Scientist: The target is a carboxymuconolactone decarboxylase-like domain-containing protein from Actinomycetota.

Target sequence: MTPENETVPDRPGDADQHAPDARRRRGLEKMSEVYGWEMSDGPGIHFAHTADQLFAEVWTREGLSVRDRRLLLLGALAAGGQVDVAEIQAGAALGNGELTPEQLEEIALFLCYYVGWPLGTKMNMMFGQVIKNHRKSQR

Starting minibinder: GFSQKALDLVVEFIREQFKGMTEDRVAVLKRIFVKEFGDEPDENGDDEDTLRAKFRRFLDIIFV

Modelled complex:
Amino acid sequence: MTPENETVPDRPGDADQHAPDARRRRGLEKMSEVYGWEMSDGPGIHFAHTADQLFAEVWTREGLSVRDRRLLLLGALAAGGQVDVAEIQAGAALGNGELTPEQLEEIALFLCYYVGWPLGTKMNMMFGQVIKNHRKSQR
Amino acid sequence: GFSQKALDLVVEFIREQFKGMTEDRVAVLKRIFVKEFGDEPDENGDDEDTLRAKFRRFLDIIFV
Repeated sequence: MTPENETVPDRPGDADQHAPDARRRRGLEKMSEVYGWEMSDGPGIHFAHTADQLFAEVWTREGLSVRDRRLLLLGALAAGGQVDVAEIQAGAALGNGELTPEQLEEIALFLCYYVGWPLGTKMNMMFGQVIKNHRKSQR
Repeated sequence: GFSQKALDLVVEFIREQFKGMTEDRVAVLKRIFVKEFGDEPDENGDDEDTLRAKFRRFLDIIFV
């Protein structure tokens, strides 16, 4: 069945003008899974593309697991210098049980060789803090 | 920077937007918010409408 034959909600650009629909709910549910918290709806066209397309249609695809996509995302964020956004992802990965502290250390070392040592070291320092906070929350 | 009243509002916005969060994860989001928006010039300072506008932009930054 093609997308045109399914009950498809309005295009993402219309999301802020309409009541939540099945696509928005699917997107918010996937966001909640990915981040490890319960998402409320958000306003605006940028959030609509995030919820209704990125999460509802891309993160939901079966070809890669949430963990696989997380690993790709950590690499992309590191290369872009987005260490703060990556911190949120690392916290979710630990909280969801996708990755272990030891695996975050392996990731940081690996990234040093591909994004450079300054950014890789920043990622490593951030992972260290995330691991510390995670261990405190488990006590 | 933000006043304590403003920071308390930001924490309230975080908890309304993301339910079931641990305290450490709320603290991470709060820190990132302050880092991103704490140095912006703003004639209205820490009033609620200004903070809500910043929080809307924050949502656009953190979800990838």

Every structure and effect on binding described here comes from computation, not from an experiment.

The first trial is M21A, in the loop between the binder's first two helices. What happens?

Colleague: Predicted binding is about the same, so M21 stays. Methionine rests against target W37, and alanine still touches it, which suggests that the longer side chain adds little here.

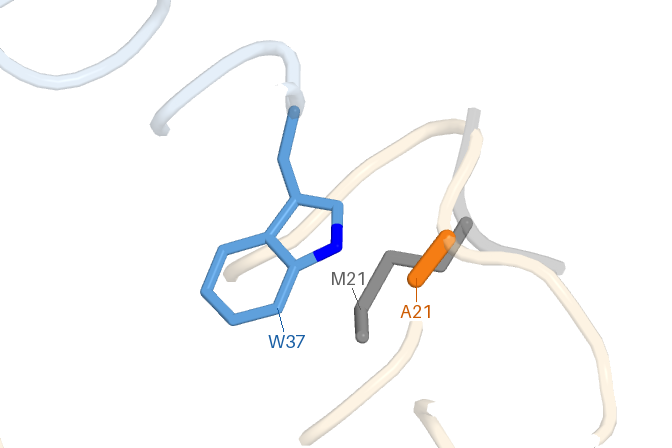
M21A beside target W37, with the old side chain in gray, the new one in orange and the target's residues in blue. These views use one predicted model apiece and draw its polar contacts as dashes; only those that persist from model to model count as bonds in the text.

Scientist: What about F18M, earlier in that loop?

Colleague: It is expected to help, and this becomes the best design so far. Phenylalanine lies against target W37 and M39. Methionine keeps the W37 contact, and binder F63 now reaches W37 too. A flexible hydrophobic chain may fit around that tryptophan more easily than a rigid ring does.

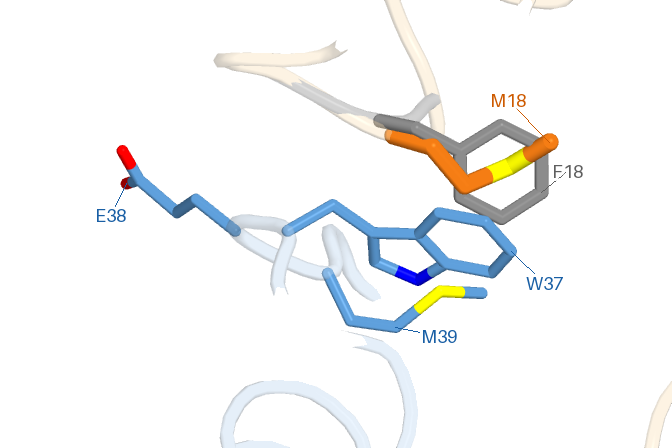
F18M with target W37, E38 and M39.

Scientist: With M18 in place, how does R25K in helix 2 fare?

Colleague: That is expected to hurt badly, so R25 stays. Arginine hydrogen-bonds to the backbone of target Y35 and leans on W37 and A92, whereas lysine only grazes Y35, G36 and W37. Binder I62 gains a backbone hydrogen bond to Y35, but binder R56 and F63 lose touch with target P43 and W37, respectively. Since the charge is unchanged, the site probably depends on arginine's reach and its flat, hydrogen-bonding guanidinium group.

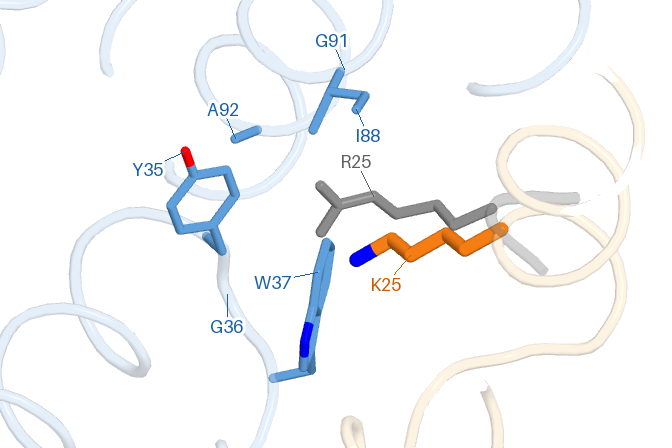
R25K with target Y35, G36, W37 and A92.

Scientist: And F63W, in the binder's C-terminal tail?

Colleague: The substitution is expected to hurt and is dropped. Phenylalanine sits among target M31, Y35, W37 and M39. Tryptophan keeps those neighbours and adds T50, while binder R25 loses contact with target A92. The bigger ring may crowd this hydrophobic pocket, even though it touches more of it.

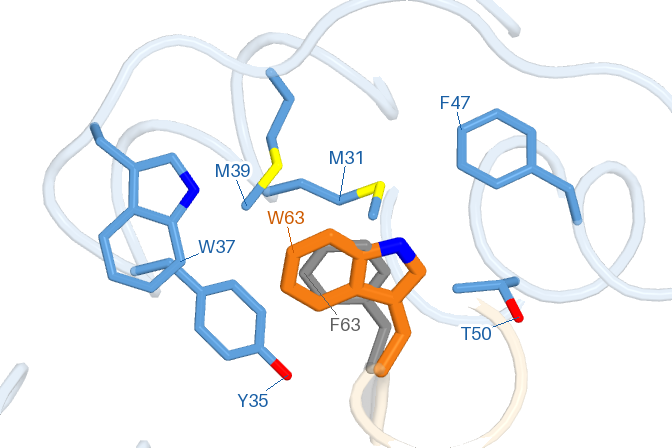
F63W among target M31, Y35, W37, M39 and T50.

Scientist: Back in the loop after helix 1, what does M21Y do?

Colleague: Tyrosine is expected to hurt, so methionine remains. Both touch target W37. Elsewhere, the backbone of binder I62 gains a hydrogen bond to target Y35, and binder D24 parts from target N133. The ring may be awkward to accommodate, but the contacts give no clear cause.

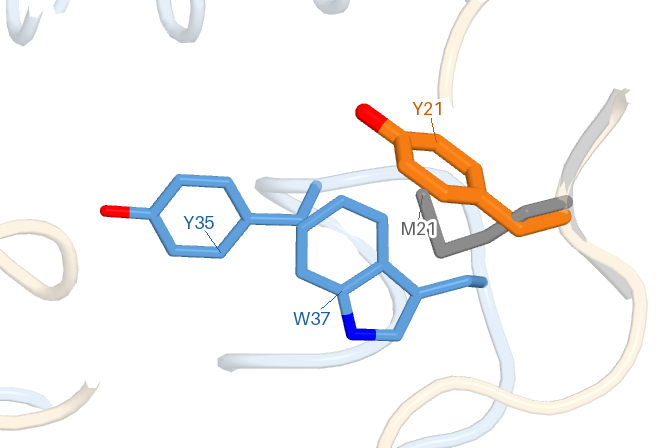
M21Y near target Y35 and W37.

Scientist: How about M18W in the same loop?

Colleague: It is expected to hurt, and M18 is kept. Tryptophan touches target M39 as well as W37, where methionine touches just W37. However, binder R25 loses its hydrogen bond to the target Y35 backbone and its contact with A92, and binder F63 comes away from W37. Extra bulk at position 18 seems to disturb the binder residues around it.

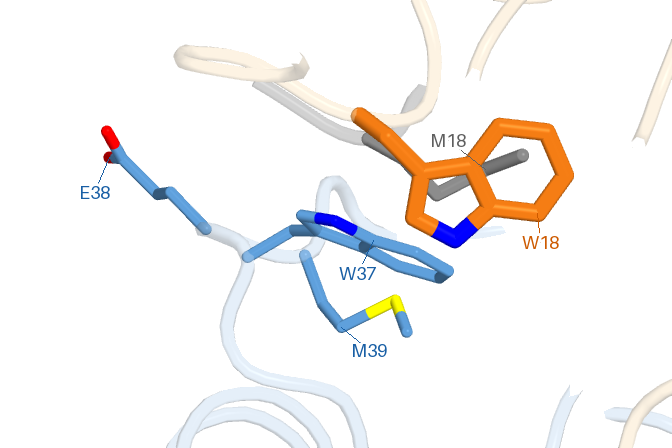
M18W with target W37, E38 and M39.

Scientist: What is the effect of R56M, in helix 3?

Colleague: This one is expected to hurt a great deal, so arginine stays. R56 lies against target P43, while methionine only brushes P43 and G44. Binder R25 also loses its contact with target A92. Arginine's length or polar tip may hold it against this target loop, although such modest contact changes do not fully explain so large an effect.

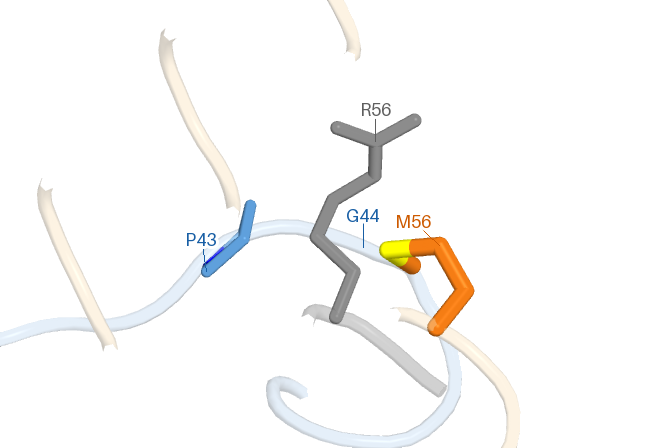
R56M beside target P43 and G44.

Scientist: What happens with M18K, just after helix 1?

Colleague: Lysine is expected to hurt severely and is not carried forward. It touches target W37, as methionine does, and adds a hydrogen bond to the G36 backbone, while binder I62 gains one to target Y35. But binder Q17 loses its hydrogen bonds to target S40, and binder K19 loses its backbone pairing with target E38. A charge in this hydrophobic spot plausibly pulls the two backbones out of alignment.

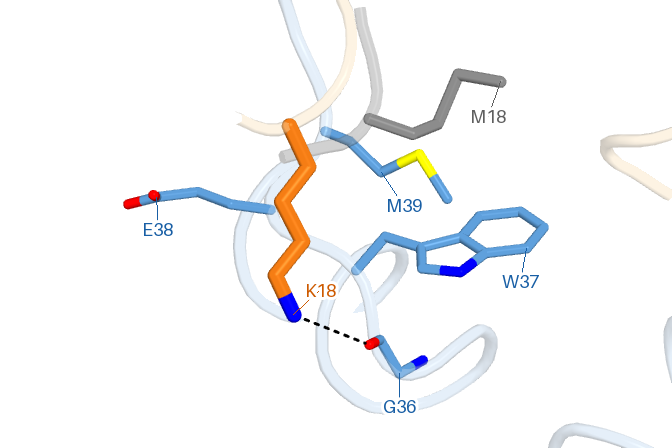
M18K with target G36, W37, E38 and M39.

Scientist: And F63S in the tail?

Colleague: That is expected to hurt greatly, so F63 stays. Serine touches and hydrogen-bonds to target T50, but gives up phenylalanine's contacts with M31, Y35, W37 and M39. The whole binder shifts: its F13 meets target D41, G42 and P43, its E16 and Q17 lose backbone hydrogen bonds to target S40, and its M18 leaves W37. Filling the pocket with a hydrophobic side chain appears to anchor the pose.

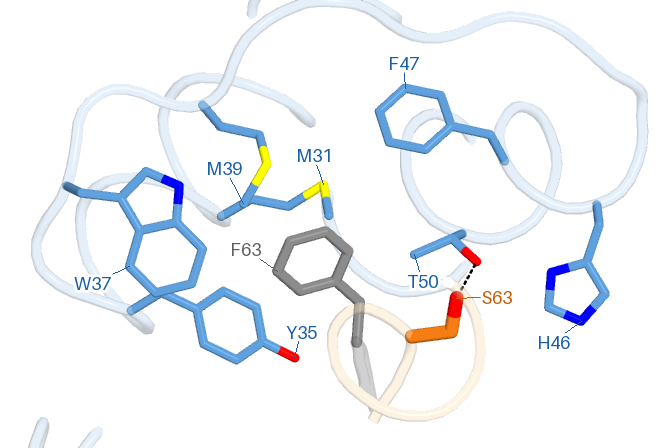
F63S among target M31, Y35, W37, M39 and T50.

Scientist: How does K19R, in the loop after helix 1, compare?

Colleague: It is expected to help, and it joins F18M in the best design so far. Lysine pairs backbone to backbone with target E38 and rests against it. Arginine preserves both interactions and adds a salt bridge to E38. That is a natural pairing of charges, though it does not prove that the bridge causes the gain.

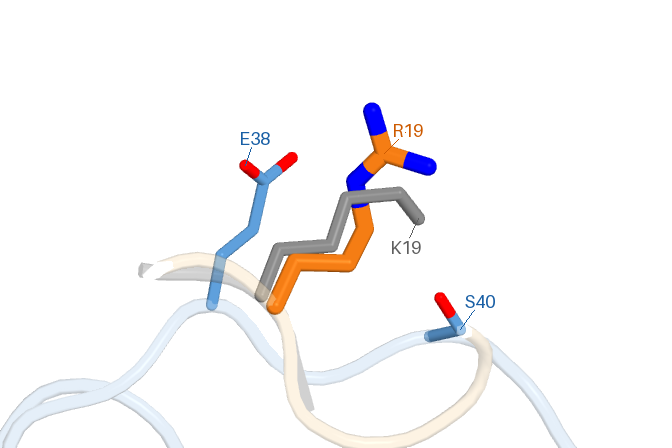
K19R with target E38 and S40.

Scientist: Next door, what does M18V do?

Colleague: Valine is expected to hurt considerably, and methionine stays. In the design carrying R19, M18 touches both target W37 and M39, while valine reaches only W37. A short side chain that branches close to the backbone probably cannot extend across this patch.

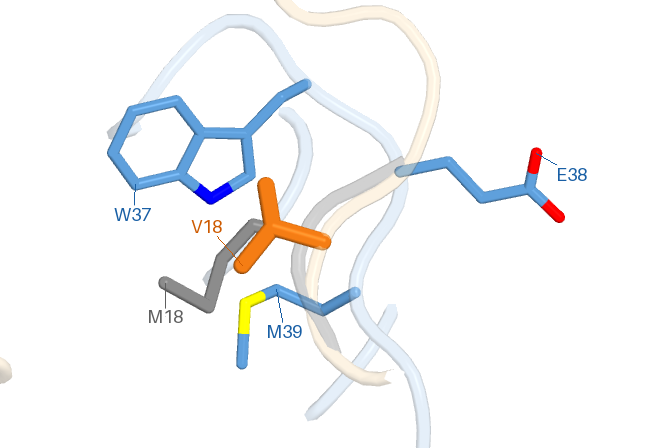
M18V with target W37, E38 and M39.

Scientist: What about R19N in that loop?

Colleague: Little change in binding is predicted, so R19 is retained. Asparagine keeps the backbone hydrogen bond with target E38 but loses the salt bridge and the side-chain packing. That argues against the bridge being essential.

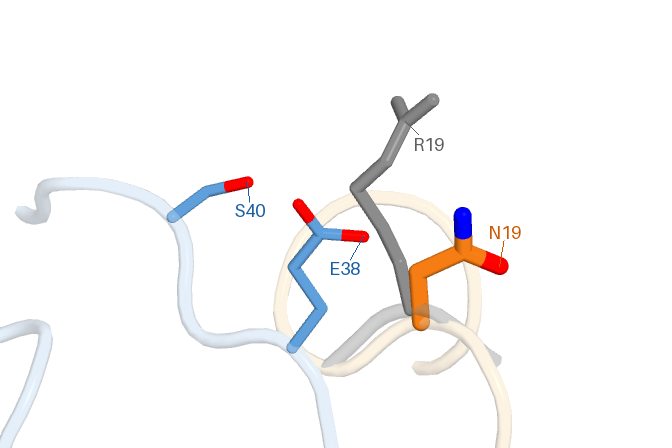
R19N with target E38 and S40.

Scientist: And R19F at the same position?

Colleague: It is expected to be roughly neutral, and R19 again stays. Phenylalanine keeps the backbone bond and lies against target E38, without a salt bridge. With such different side chains doing about equally well, the backbone pairing looks like the important part. Why lysine does less well than arginine remains unclear.

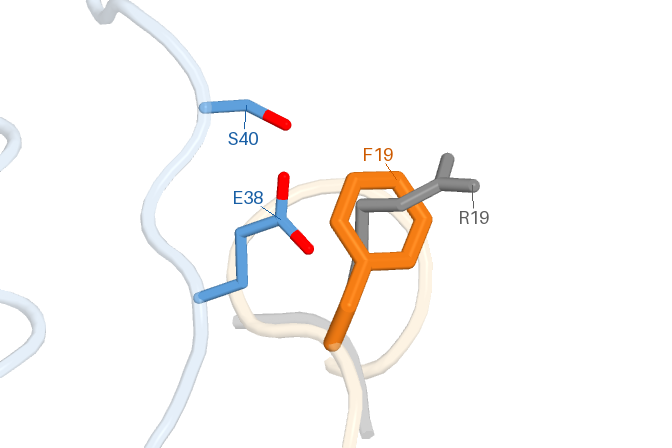
R19F with target E38 and S40.

Scientist: Returning to the tail, how does F63L fare?

Colleague: Leucine is expected to help, and it is added to the best design so far. It keeps phenylalanine's contacts with target M31, Y35 and M39, and touches F47 in place of W37. Binder R19 gains a hydrogen bond to target S40 and binder R25 gains one to the target G36 backbone, though binder D24 loses touch with target N133. Taken with tryptophan and serine, this suggests a pocket that suits a medium-sized hydrophobic side chain.

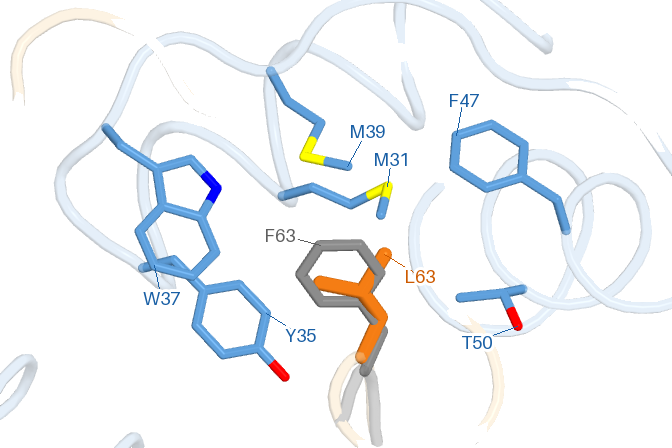
F63L among target M31, Y35, W37, M39 and F47.

Scientist: With R19 and L63 now present, what does the loop substitution M21Y do?

Colleague: Here too it is expected to hurt, so M21 stays. Tyrosine still touches target W37, but binder M18 loses target M39, and binder R25 loses both its W37 contact and its hydrogen bond to the G36 backbone. A penalty in both settings supports the idea that a bulky ring fits poorly here.

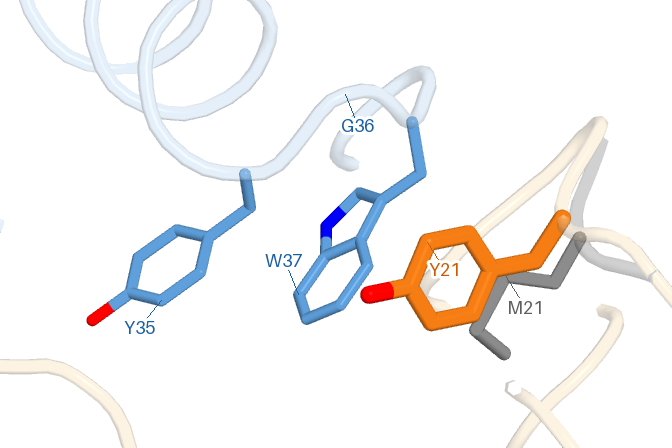
M21Y near target Y35, G36 and W37.

Scientist: What about Q17H, at the end of helix 1?

Colleague: Predicted binding hardly moves, and Q17 is kept. Glutamine touches target M39, pairs its backbone with S40, and hydrogen-bonds through its side chain to the backbones of S40 and D41. Histidine retains only the backbone pairing, so that may be what matters most at this position.

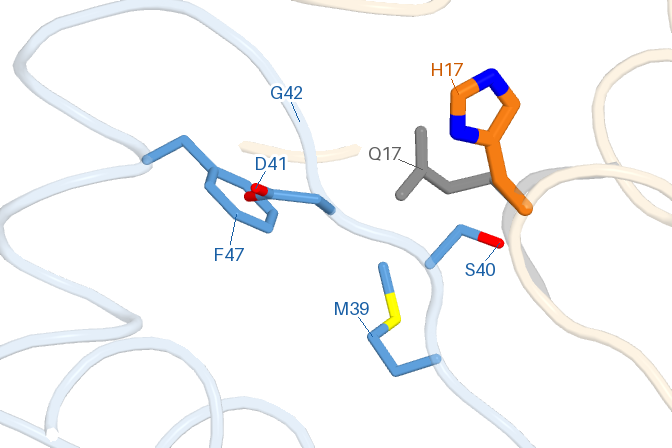
Q17H with target M39, S40 and D41.

Scientist: Which design comes out best overall?

Colleague: The one carrying F18M+K19R+F63L. It is predicted to bind far better than the starting design, and its interface is modelled with confidence.

Its sequence is: GFSQKALDLVVEFIREQMRGMTEDRVAVLKRIFVKEFGDEPDENGDDEDTLRAKFRRFLDIILV

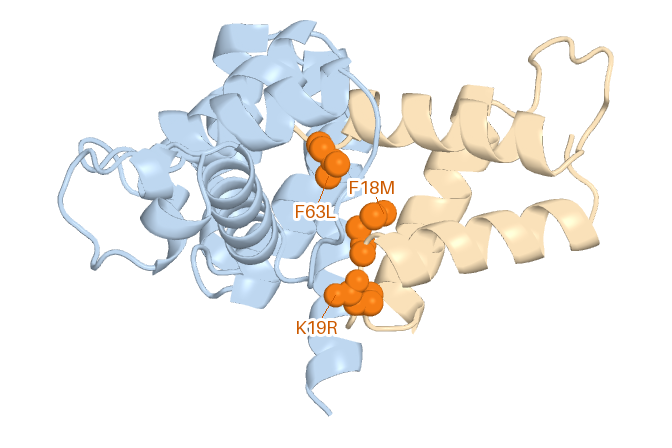
The whole final complex, with the target in pale blue, the binder in pale orange and the side chains that differ from the start as orange spheres.

Scientist: So what does this target want from a binder?

Colleague: The predictions favor a binder whose backbone runs along the target loop, with positions 16 and 17 hydrogen-bonding to target S40 and position 19 to target E38. The side chains there have some freedom: glutamine or histidine serves at 17, and arginine, asparagine or phenylalanine at 19, where lysine is less favored.

Around target W37, they favor flexible, hydrophobic methionine at binder position 18, methionine or alanine at 21, and arginine at 25 to reach the target backbone. Position 63 does best with leucine, set among target M31, Y35, M39 and F47, and position 56 prefers arginine to methionine against target P43.

The rest of the modelled interface is not varied in these trials. Binder L29, I32 and I62 cover target I88, binder R31 and K35 form salt bridges with target E87 and D84, and the backbone of binder V64 hydrogen-bonds to target Y35 and W59.

The predictions argue against tryptophan at binder positions 18 or 63 and tyrosine at 21. They argue most strongly against lysine or valine at 18, lysine at 25, methionine at 56 and a small polar residue such as serine at 63.